Target, a cupin domain-containing protein from uncultured Mucilaginibacter sp.: MALNINNLPEINKNSDADSWLTCVKHLIPTDIEDFTLKLLRKYHGVTQMLVISKIDVPDESHEDVLESLLILKGSCRCTIGGKAVVLKEGDYIDIPLHVQHNVKVLTPYVVAILQHKAVA
Starting design, a nanobody: EVQLQASGGGLVQAGGSLRLSCAASGSIRLILISAWYRQSPGKERELVAKSFGGKTKYADSVKGRFTISNDAAKNTVDLQMNSLKPEDTAVYYCNAKVLVYDDGVLVELDVWGQGTQVTVSS

Here is the predicted structure of the unmutated complex.
Amino acid sequence: MALNINNLPEINKNSDADSWLTCVKHLIPTDIEDFTLKLLRKYHGVTQMLVISKIDVPDESHEDVLESLLILKGSCRCTIGGKAVVLKEGDYIDIPLHVQHNVKVLTPYVVAILQHKAVA
Amino acid sequence: EVQLQASGGGLVQAGGSLRLSCAASGSIRLILISAWYRQSPGKERELVAKSFGGKTKYADSVKGRFTISNDAAKNTVDLQMNSLKPEDTAVYYCNAKVLVYDDGVLVELDVWGQGTQVTVSS
């Protein structure tokens, strides 16, 4: 989902959160840690986070947030409810509530936008 | 509040075994990385074993003798130490990188436990 700058609710966040590509390019360090999580934006029960990971993420499920992933660099295998899909740059996936899922990193590291939307 | 509690240290003869346990408490969403470090008097704290992403890493001095394992049901990280040597004498510390929710926001925390003394006699 692309951000719409004209519909953003907070005026103090206009440059750093206007474009994931702009924010991410300056946030990817040359020395990649095993796992990095950075909050990019929070609004109306939605959080958008930058994830940079060299390591796999073990099985989990979400009971109260809808999770989405947008791959910006690298590739990973996302297994959702026992069905695996390989995600590459530009790929997007929604993870349903109450379904076990995991992520295996296939490249030296992966960069993604992780979005959590609270369910009311 | 996330806290780590290390236990299982003690005195053991060379060639013996000990199992250290690190129990995590608090509202933890996910444990990403678990590790054991040790520190001998007058030396820097050094990594002993690390568990991350289904992989493990060991210091060369303990490979083949120590095994790190996780128990998700008990929320513990254990270090099985076999064929102990006097050089393994140290204070052992557990460490974890975890994810928690803080007021609806996912954040990562780097948490350390209290040390537990391991003494290996000749």
């Amino acid at each position: 989902m692309a951000l719409n700058i004209n519909n953003l609710p907070e005026i103090n966040k206009n440059s750093d959160a206007d474009s994931w590509l702009t924010c991410v390019k300056h946030l990817i360090p040359t020395d990649i840690e095993d796992f990095t999580l950075k909050l990019l934006r929070k609004y109306h029960g939605v959080t958008q986070m930058l994830v940079i990971s060299k390591i796999d993420v073990p099985d989990e499920s979400h009971e109260d947030v809808l999770e989405s992933l947008l791959i910006l660099k690298g590739s990973c295998r996302c297994t959702i409810g026992g069905k695996a899909v390989v995600l590459k740059e530009g790929d997007y996936i929604d993870i349903p509530l109450h379904v076990q899922h995991n992520v295996k990193v296939l490249t030296p590291y992966v960069v993604a936008i992780l979005q959590h939307k609270a369910v009311a | 509040e996330v806290q780590l509690q290390a236990s299982g240290g003690g005195l053991v003869q060379a060639g013996g075994s000990l199992r250290l346990s690190c129990a995590a408490s608090g509202s933890i969403r996910l444990i990403l990385i678990s590790a054991w470090y040790r520190q001998s008097p007058g030396k820097e704290r050094e990594l002993v074993a690390k568990s991350f992403g289904g992989k493990t890493k060991y210091a060369d001095s303990v490979k083949g003798r120590f095994t790190i394992s996780n128990d998700a049901a008990k929320n513990t990280v254990d270090l099985q130490m076999n064929s102990l040597k006097p050089e393994d004498t140290a204070v052992y510390y557990c460490n974890a990188k975890v994810l928690v929710y803080d007021d609806g926001v996912l954040v990562e925390l780097d948490v350390w436990g209290q040390g537990t003394q391991v003494t290996v006699s000749s």

Every structure and binding outcome here is a computer estimate based on predicted interfaces, and none has been measured in the lab.

## Step 1: I33T

Q: Characterise the predicted binding outcome of I33T, a change in the binder's CDR1 (numbering runs straight along the chain).

A: Severely impaired binding, by the prediction, so the working design stays as it is. I33 lies against D34 and I55 of the target. With T33 the model finds no placement it can trust, so the new contacts are unknown. Threonine is smaller and more polar than isoleucine, and probably gives I55 a weaker greasy partner.

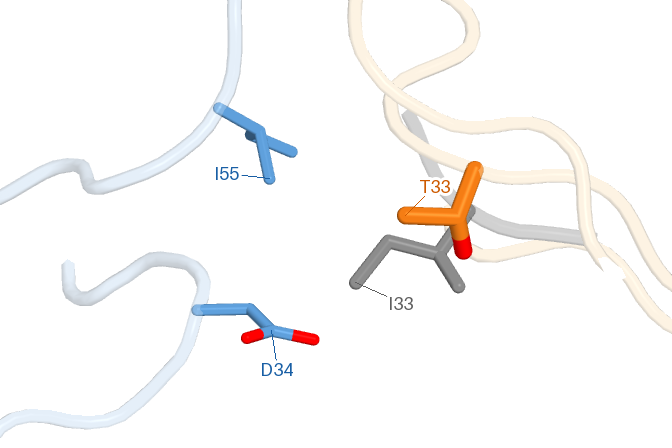
Close-up of I33T, with the old side chain in gray, the new one in orange and target residues D34 and I55 in blue. These views use one predicted model apiece and draw its polar contacts as dashes; the text goes by what most predictions agree on, which may be fewer bonds.

## Step 2: I31L

Q: How does the I31L variant, also in CDR1, fare against the target compared with the working design?

A: It is predicted to fare about equally, and I31 is kept. Isoleucine makes only marginal contact with the target's P58, and so does leucine. Elsewhere in the model, binder residue E108 now rests against L37 while Y101 loses its hydrogen bond to H116. The two side chains are equally greasy and much the same size, which likely explains the small effect.

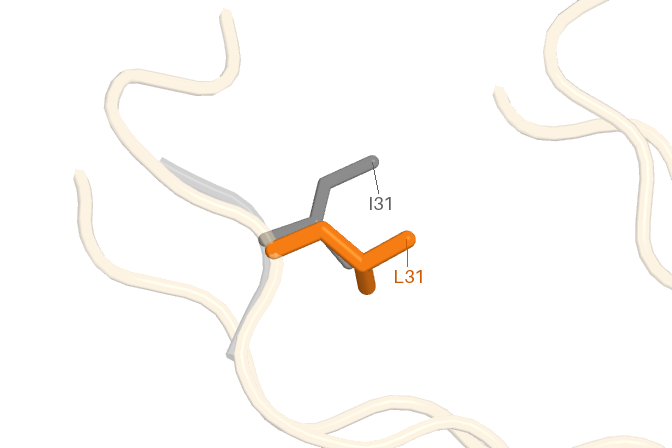
Close-up of I31L, where no target residue is near enough to be drawn.

## Step 3: G53K

Q: Suppose G53K were present in CDR2. Would this binder become a poorer binder of the target?

A: Yes, a much poorer one, according to the prediction, so G53 stays. Glycine sits close to I55 and D56 of the target while touching them only lightly. Put lysine there and the model no longer commits to a binding pose. The likely problem is size: a long side chain has to fit where there was none, and the chance of a charge attraction to D56 doesn't rescue it.

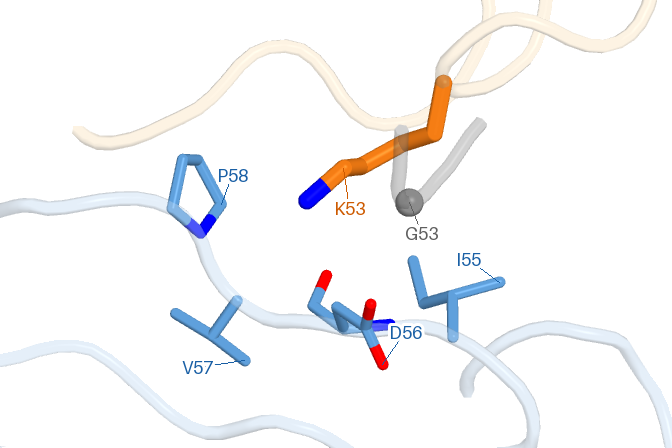
Close-up of G53K, with target residues I55, D56, V57 and P58.

## Step 4: V107L

Q: Would the V107L variant, in CDR3, be a stronger or a weaker candidate for binding the target?

A: Neither; the two are predicted to be equivalent, and V107 remains. Valine only grazes the target's L37, and the slightly larger leucine does no more. Nearby, E108 gains some contact with L37. One greasy side chain replaces another at the edge of the contact, so a small effect is unsurprising.

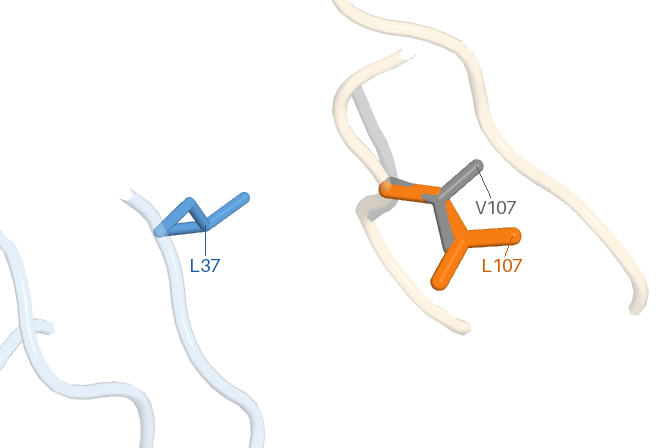
Close-up of V107L, with target residue L37.

## Step 5: G53Q

Q: Characterise the predicted binding outcome of G53Q, which puts an uncharged side chain at the CDR2 glycine.

A: Severely impaired binding is predicted, and the working design keeps its glycine. As with lysine, no reliable pose emerges. Glutamine carries no charge, so charge alone can't account for both results. What the two share is length, which suggests that this spot beside I55 and D56 has little room for a long side chain.

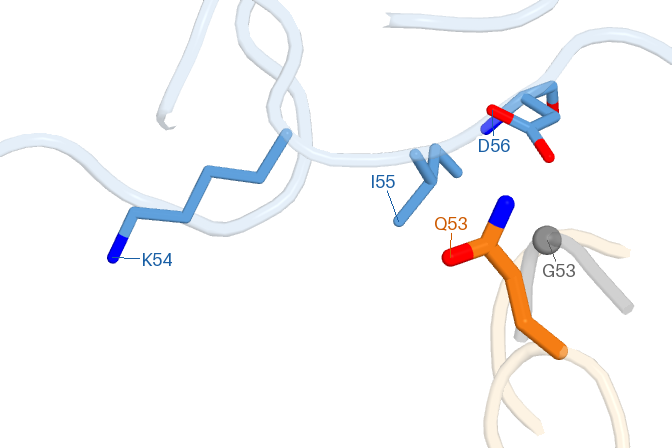
Close-up of G53Q, with target residues K54, I55 and D56.

## Step 6: R29L

Q: How does the R29L variant, in CDR1, fare against the target compared with the working design?

A: Far worse, the prediction says, so R29 stays. This arginine does several jobs at once: a salt bridge with the target's E60, a hydrogen bond to the backbone of S61 and another to H62. The model offers no dependable pose for L29. Leucine has neither the charge nor the hydrogen-bonding groups to replace any of those contacts, which probably accounts for the drop.

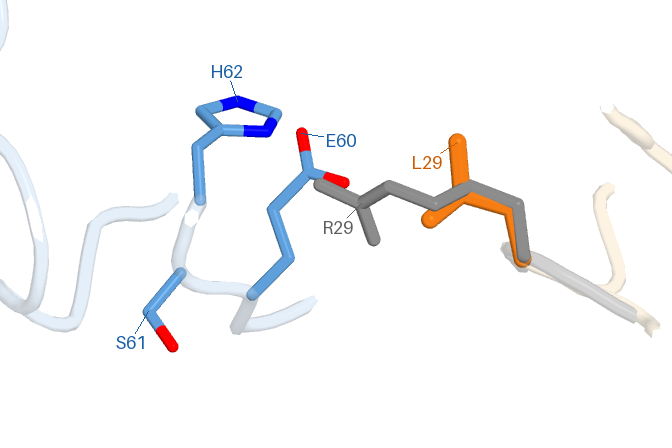
Close-up of R29L, laid onto the earlier design's pose, with target residues E60, S61 and H62.

## Step 7: L32D

Q: Suppose L32D were present in CDR1. Would this binder become a poorer binder of the target?

A: Yes, a far poorer one by the computed ranking, and L32 is retained. Leucine nestles against the target's F35, greasy against aromatic. With aspartate, the model can't settle on a credible complex. A negative charge is a poor match for F35, and that is the likeliest reason.

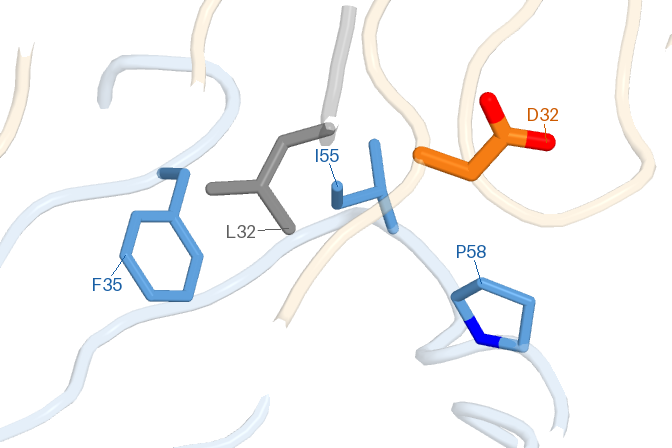
Close-up of L32D, with target residues F35, I55 and P58.

## Step 8: F52A

Q: Would the F52A variant, in CDR2, be a stronger or a weaker candidate for binding the target?

A: Stronger, it seems from the prediction, so A52 joins the working design. F52 rests against the target's I55, and the much smaller alanine still does. The model also loses the hydrogen bond from E108's side chain to the backbone of L37. Nothing in these contacts explains the gain. They show only that I55 doesn't need a large aromatic ring at this position.

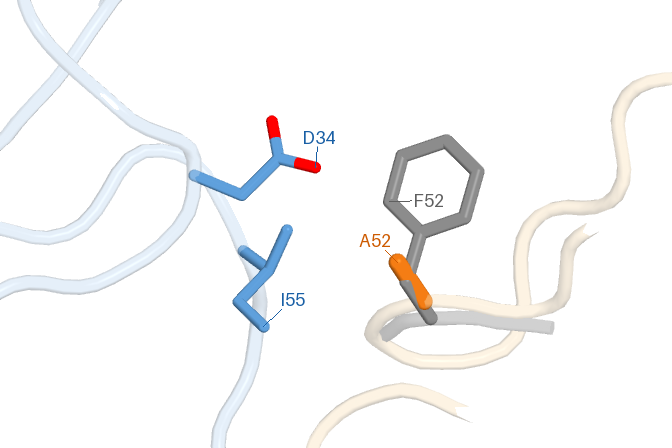
Close-up of F52A, with target residues D34 and I55.

## Step 9: L32K

Q: Characterise the predicted binding outcome of L32K, made on the design that now carries A52.

A: Binding is predicted to be severely impaired, and L32 stays. The contact with F35 is again the one at stake, and again the model yields no convincing pose. Aspartate and lysine carry opposite charges yet both fail in the prediction, so the trouble is probably charge itself beside a greasy aromatic surface, whatever its sign.

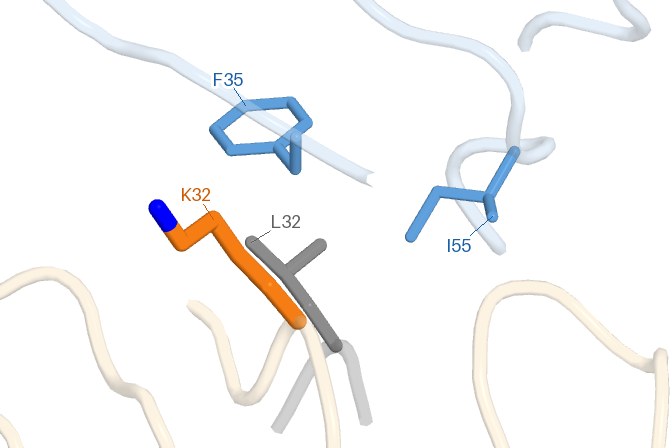
Close-up of L32K, with target residues F35 and I55.

## Step 10: L99Y

Q: How does the L99Y variant, in CDR3, fare against the target compared with the working design?

A: It is expected to fare worse, so L99 is kept. Tyrosine holds on to the target's F35 and adds L37, while R29 and L32 pick up contacts with H62, V57 and P58. In exchange, I33 lets go of D34, and K97 loses both its salt bridge with E33 and its hydrogen bond to the backbone of F35. Losing that charge pair may outweigh the extra packing.

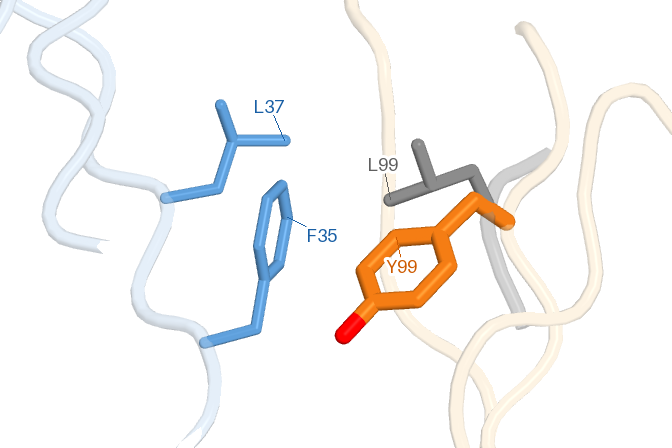
Close-up of L99Y, with target residues F35 and L37.

## Step 11: L32W

Q: Suppose L32W were present. Would this binder become a poorer binder of the target?

A: Yes, a far poorer one, as modelled, and leucine stays at 32. Tryptophan is uncharged and aromatic, so it might seem a fair partner for F35, but no pose can be relied on here either. Its bulk is the likely obstacle. Charge can't be the whole story at this position; size appears to matter too.

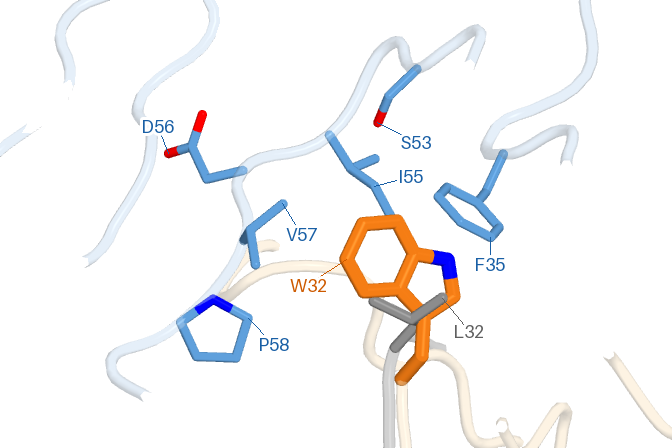
Close-up of L32W, with target residues F35, S53, I55, D56, V57 and P58.

## Step 12: L30H

Q: Would the L30H variant, in CDR1, be a stronger or a weaker candidate for binding the target?

A: Weaker, on the predicted ranking, so L30 remains. Leucine leans on the target's P58. Histidine turns to E60 instead, touching it and forming a hydrogen bond, and E108 regains its bond to the backbone of L37. Two added hydrogen bonds don't make up the difference. Perhaps the lost greasy contact with P58 is worth more.

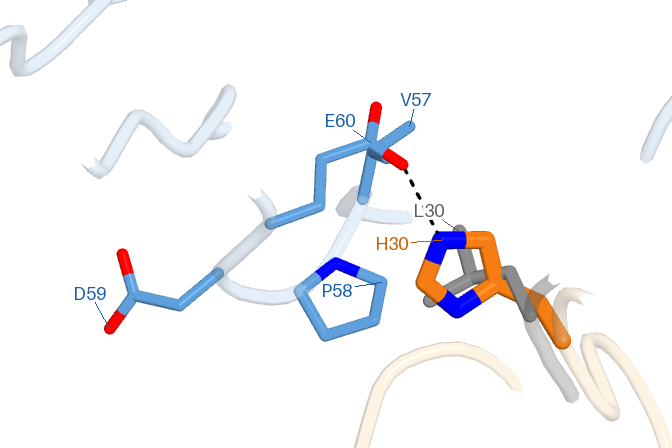
Close-up of L30H, with target residues V57, P58, D59 and E60.

## Step 13: I33S

Q: Characterise the predicted binding outcome of I33S, a second polar side chain at this CDR1 position.

A: Severely impaired binding once more, by the prediction, and I33 is kept. Serine is smaller still than threonine, and the model can't place the complex with confidence. Both replacements are smaller and more polar than isoleucine, so these two results can't say which property matters more next to D34 and I55.

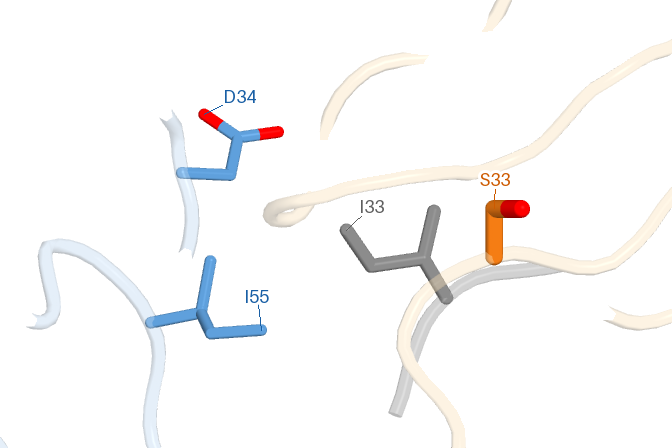
Close-up of I33S, with target residues D34 and I55.

## Step 14: V105Q

Q: How does the V105Q variant, in CDR3, fare against the target compared with the working design?

A: Worse, according to the model, so V105 stays. Valine sits snugly against the target's L39 and the chain of K42. Glutamine keeps only a faint touch on both, even as E108 again bonds to the backbone of L37. A polar side chain is probably a weaker partner for L39 than a compact greasy one.

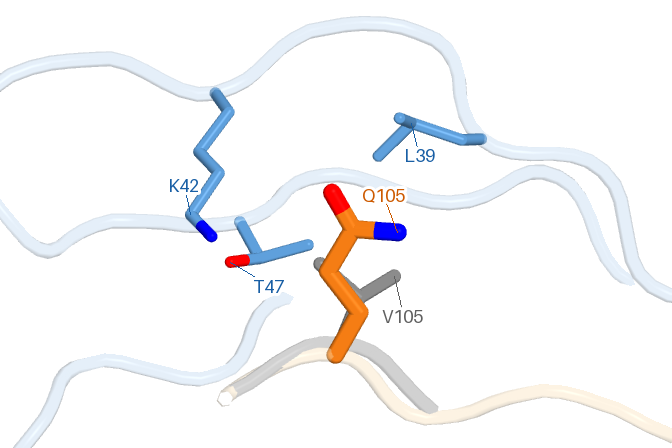
Close-up of V105Q, with target residues L39, K42 and T47.

## Step 15: I33A

Q: Suppose I33A were present. Would this binder become a poorer binder of the target?

A: Yes, a much poorer one, the prediction indicates, and isoleucine holds its place. Alanine is greasy but small, and still no trustworthy pose appears. Since it isn't polar, polarity can't explain all three failures at 33. Lost bulk can, as threonine, serine and alanine are all smaller than isoleucine.

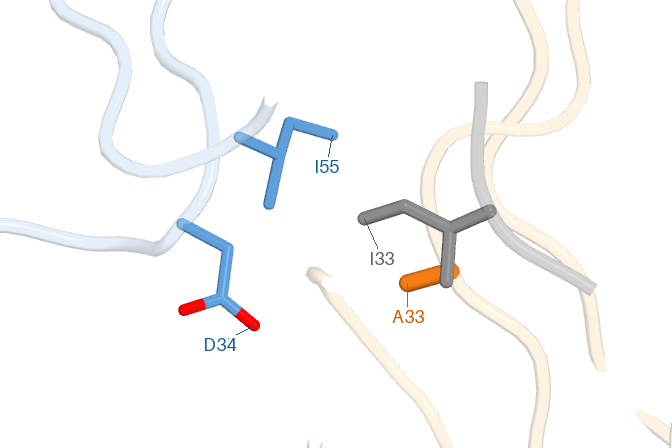
Close-up of I33A, with target residues D34 and I55.

## Step 16: E108A

Q: Would the E108A variant, in CDR3, be a stronger or a weaker candidate for binding the target?

A: Stronger, it seems from the prediction, and A108 enters the working design. Here E108 only skims F35, T36 and L37 of the target, with no salt bridge to its name. Alanine keeps a light touch on L37 alone. Removing a charge that has no partner, beside largely greasy neighbours, may be what helps.

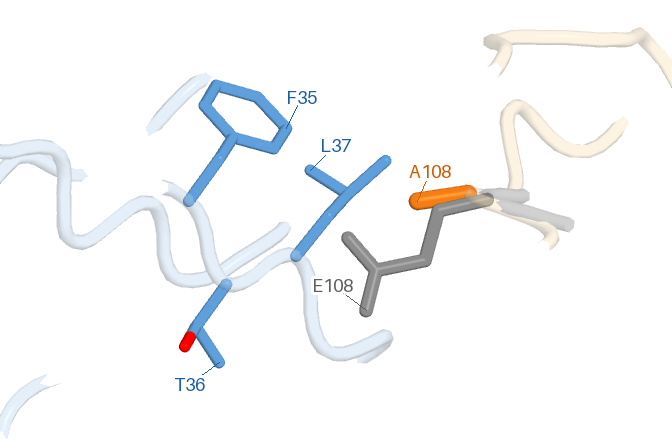
Close-up of E108A, with target residues F35, T36 and L37.

## What this target wants from a binder

The overall best is the starting nanobody with F52A + E108A, predicted to rank far better than the start: EVQLQASGGGLVQAGGSLRLSCAASGSIRLILISAWYRQSPGKERELVAKSAGGKTKYADSVKGRFTISNDAAKNTVDLQMNSLKPEDTAVYYCNAKVLVYDDGVLVALDVWGQGTQVTVSS

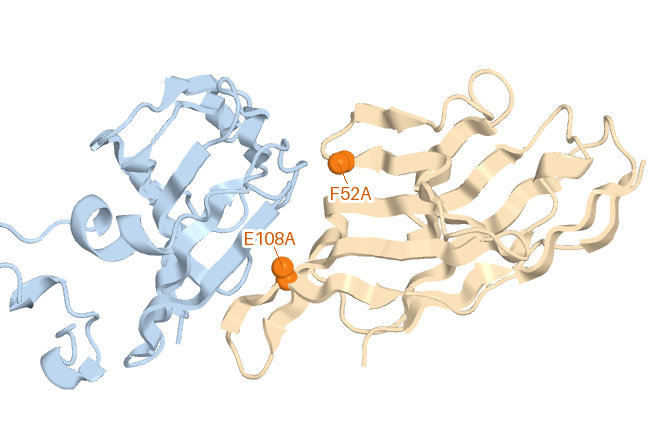
The whole final complex, with the target in pale blue, the binder in pale orange and the changed side chains as orange spheres.

The predictions favor a greasy centre flanked by charge pairs. In CDR1, position 33 wants the bulk of isoleucine against D34 and I55, and position 32 wants leucine against F35, with neither a charge nor tryptophan's size. Leucine at 30 suits P58 better than histidine does. R29 looks hard to replace with a greasy residue, given its bonds to E60, S61 and H62.

In CDR2, keep glycine at 53, since both long side chains fail there, and prefer alanine to phenylalanine at 52. K50 pairs with D34, though no step tests it.

In CDR3, leucine at 99 beats tyrosine against F35, and valine at 105 beats glutamine against L39 and K42. L106 packs on L37, K97 pairs with E33, Y101 bonds to H116 and the backbone of D103 bonds to K42; none of these four is changed directly. At 108, small and neutral beats an unpaired negative charge. Positions 31 and 107 accept a swap between similar greasy residues, so they offer little to gain from such swaps.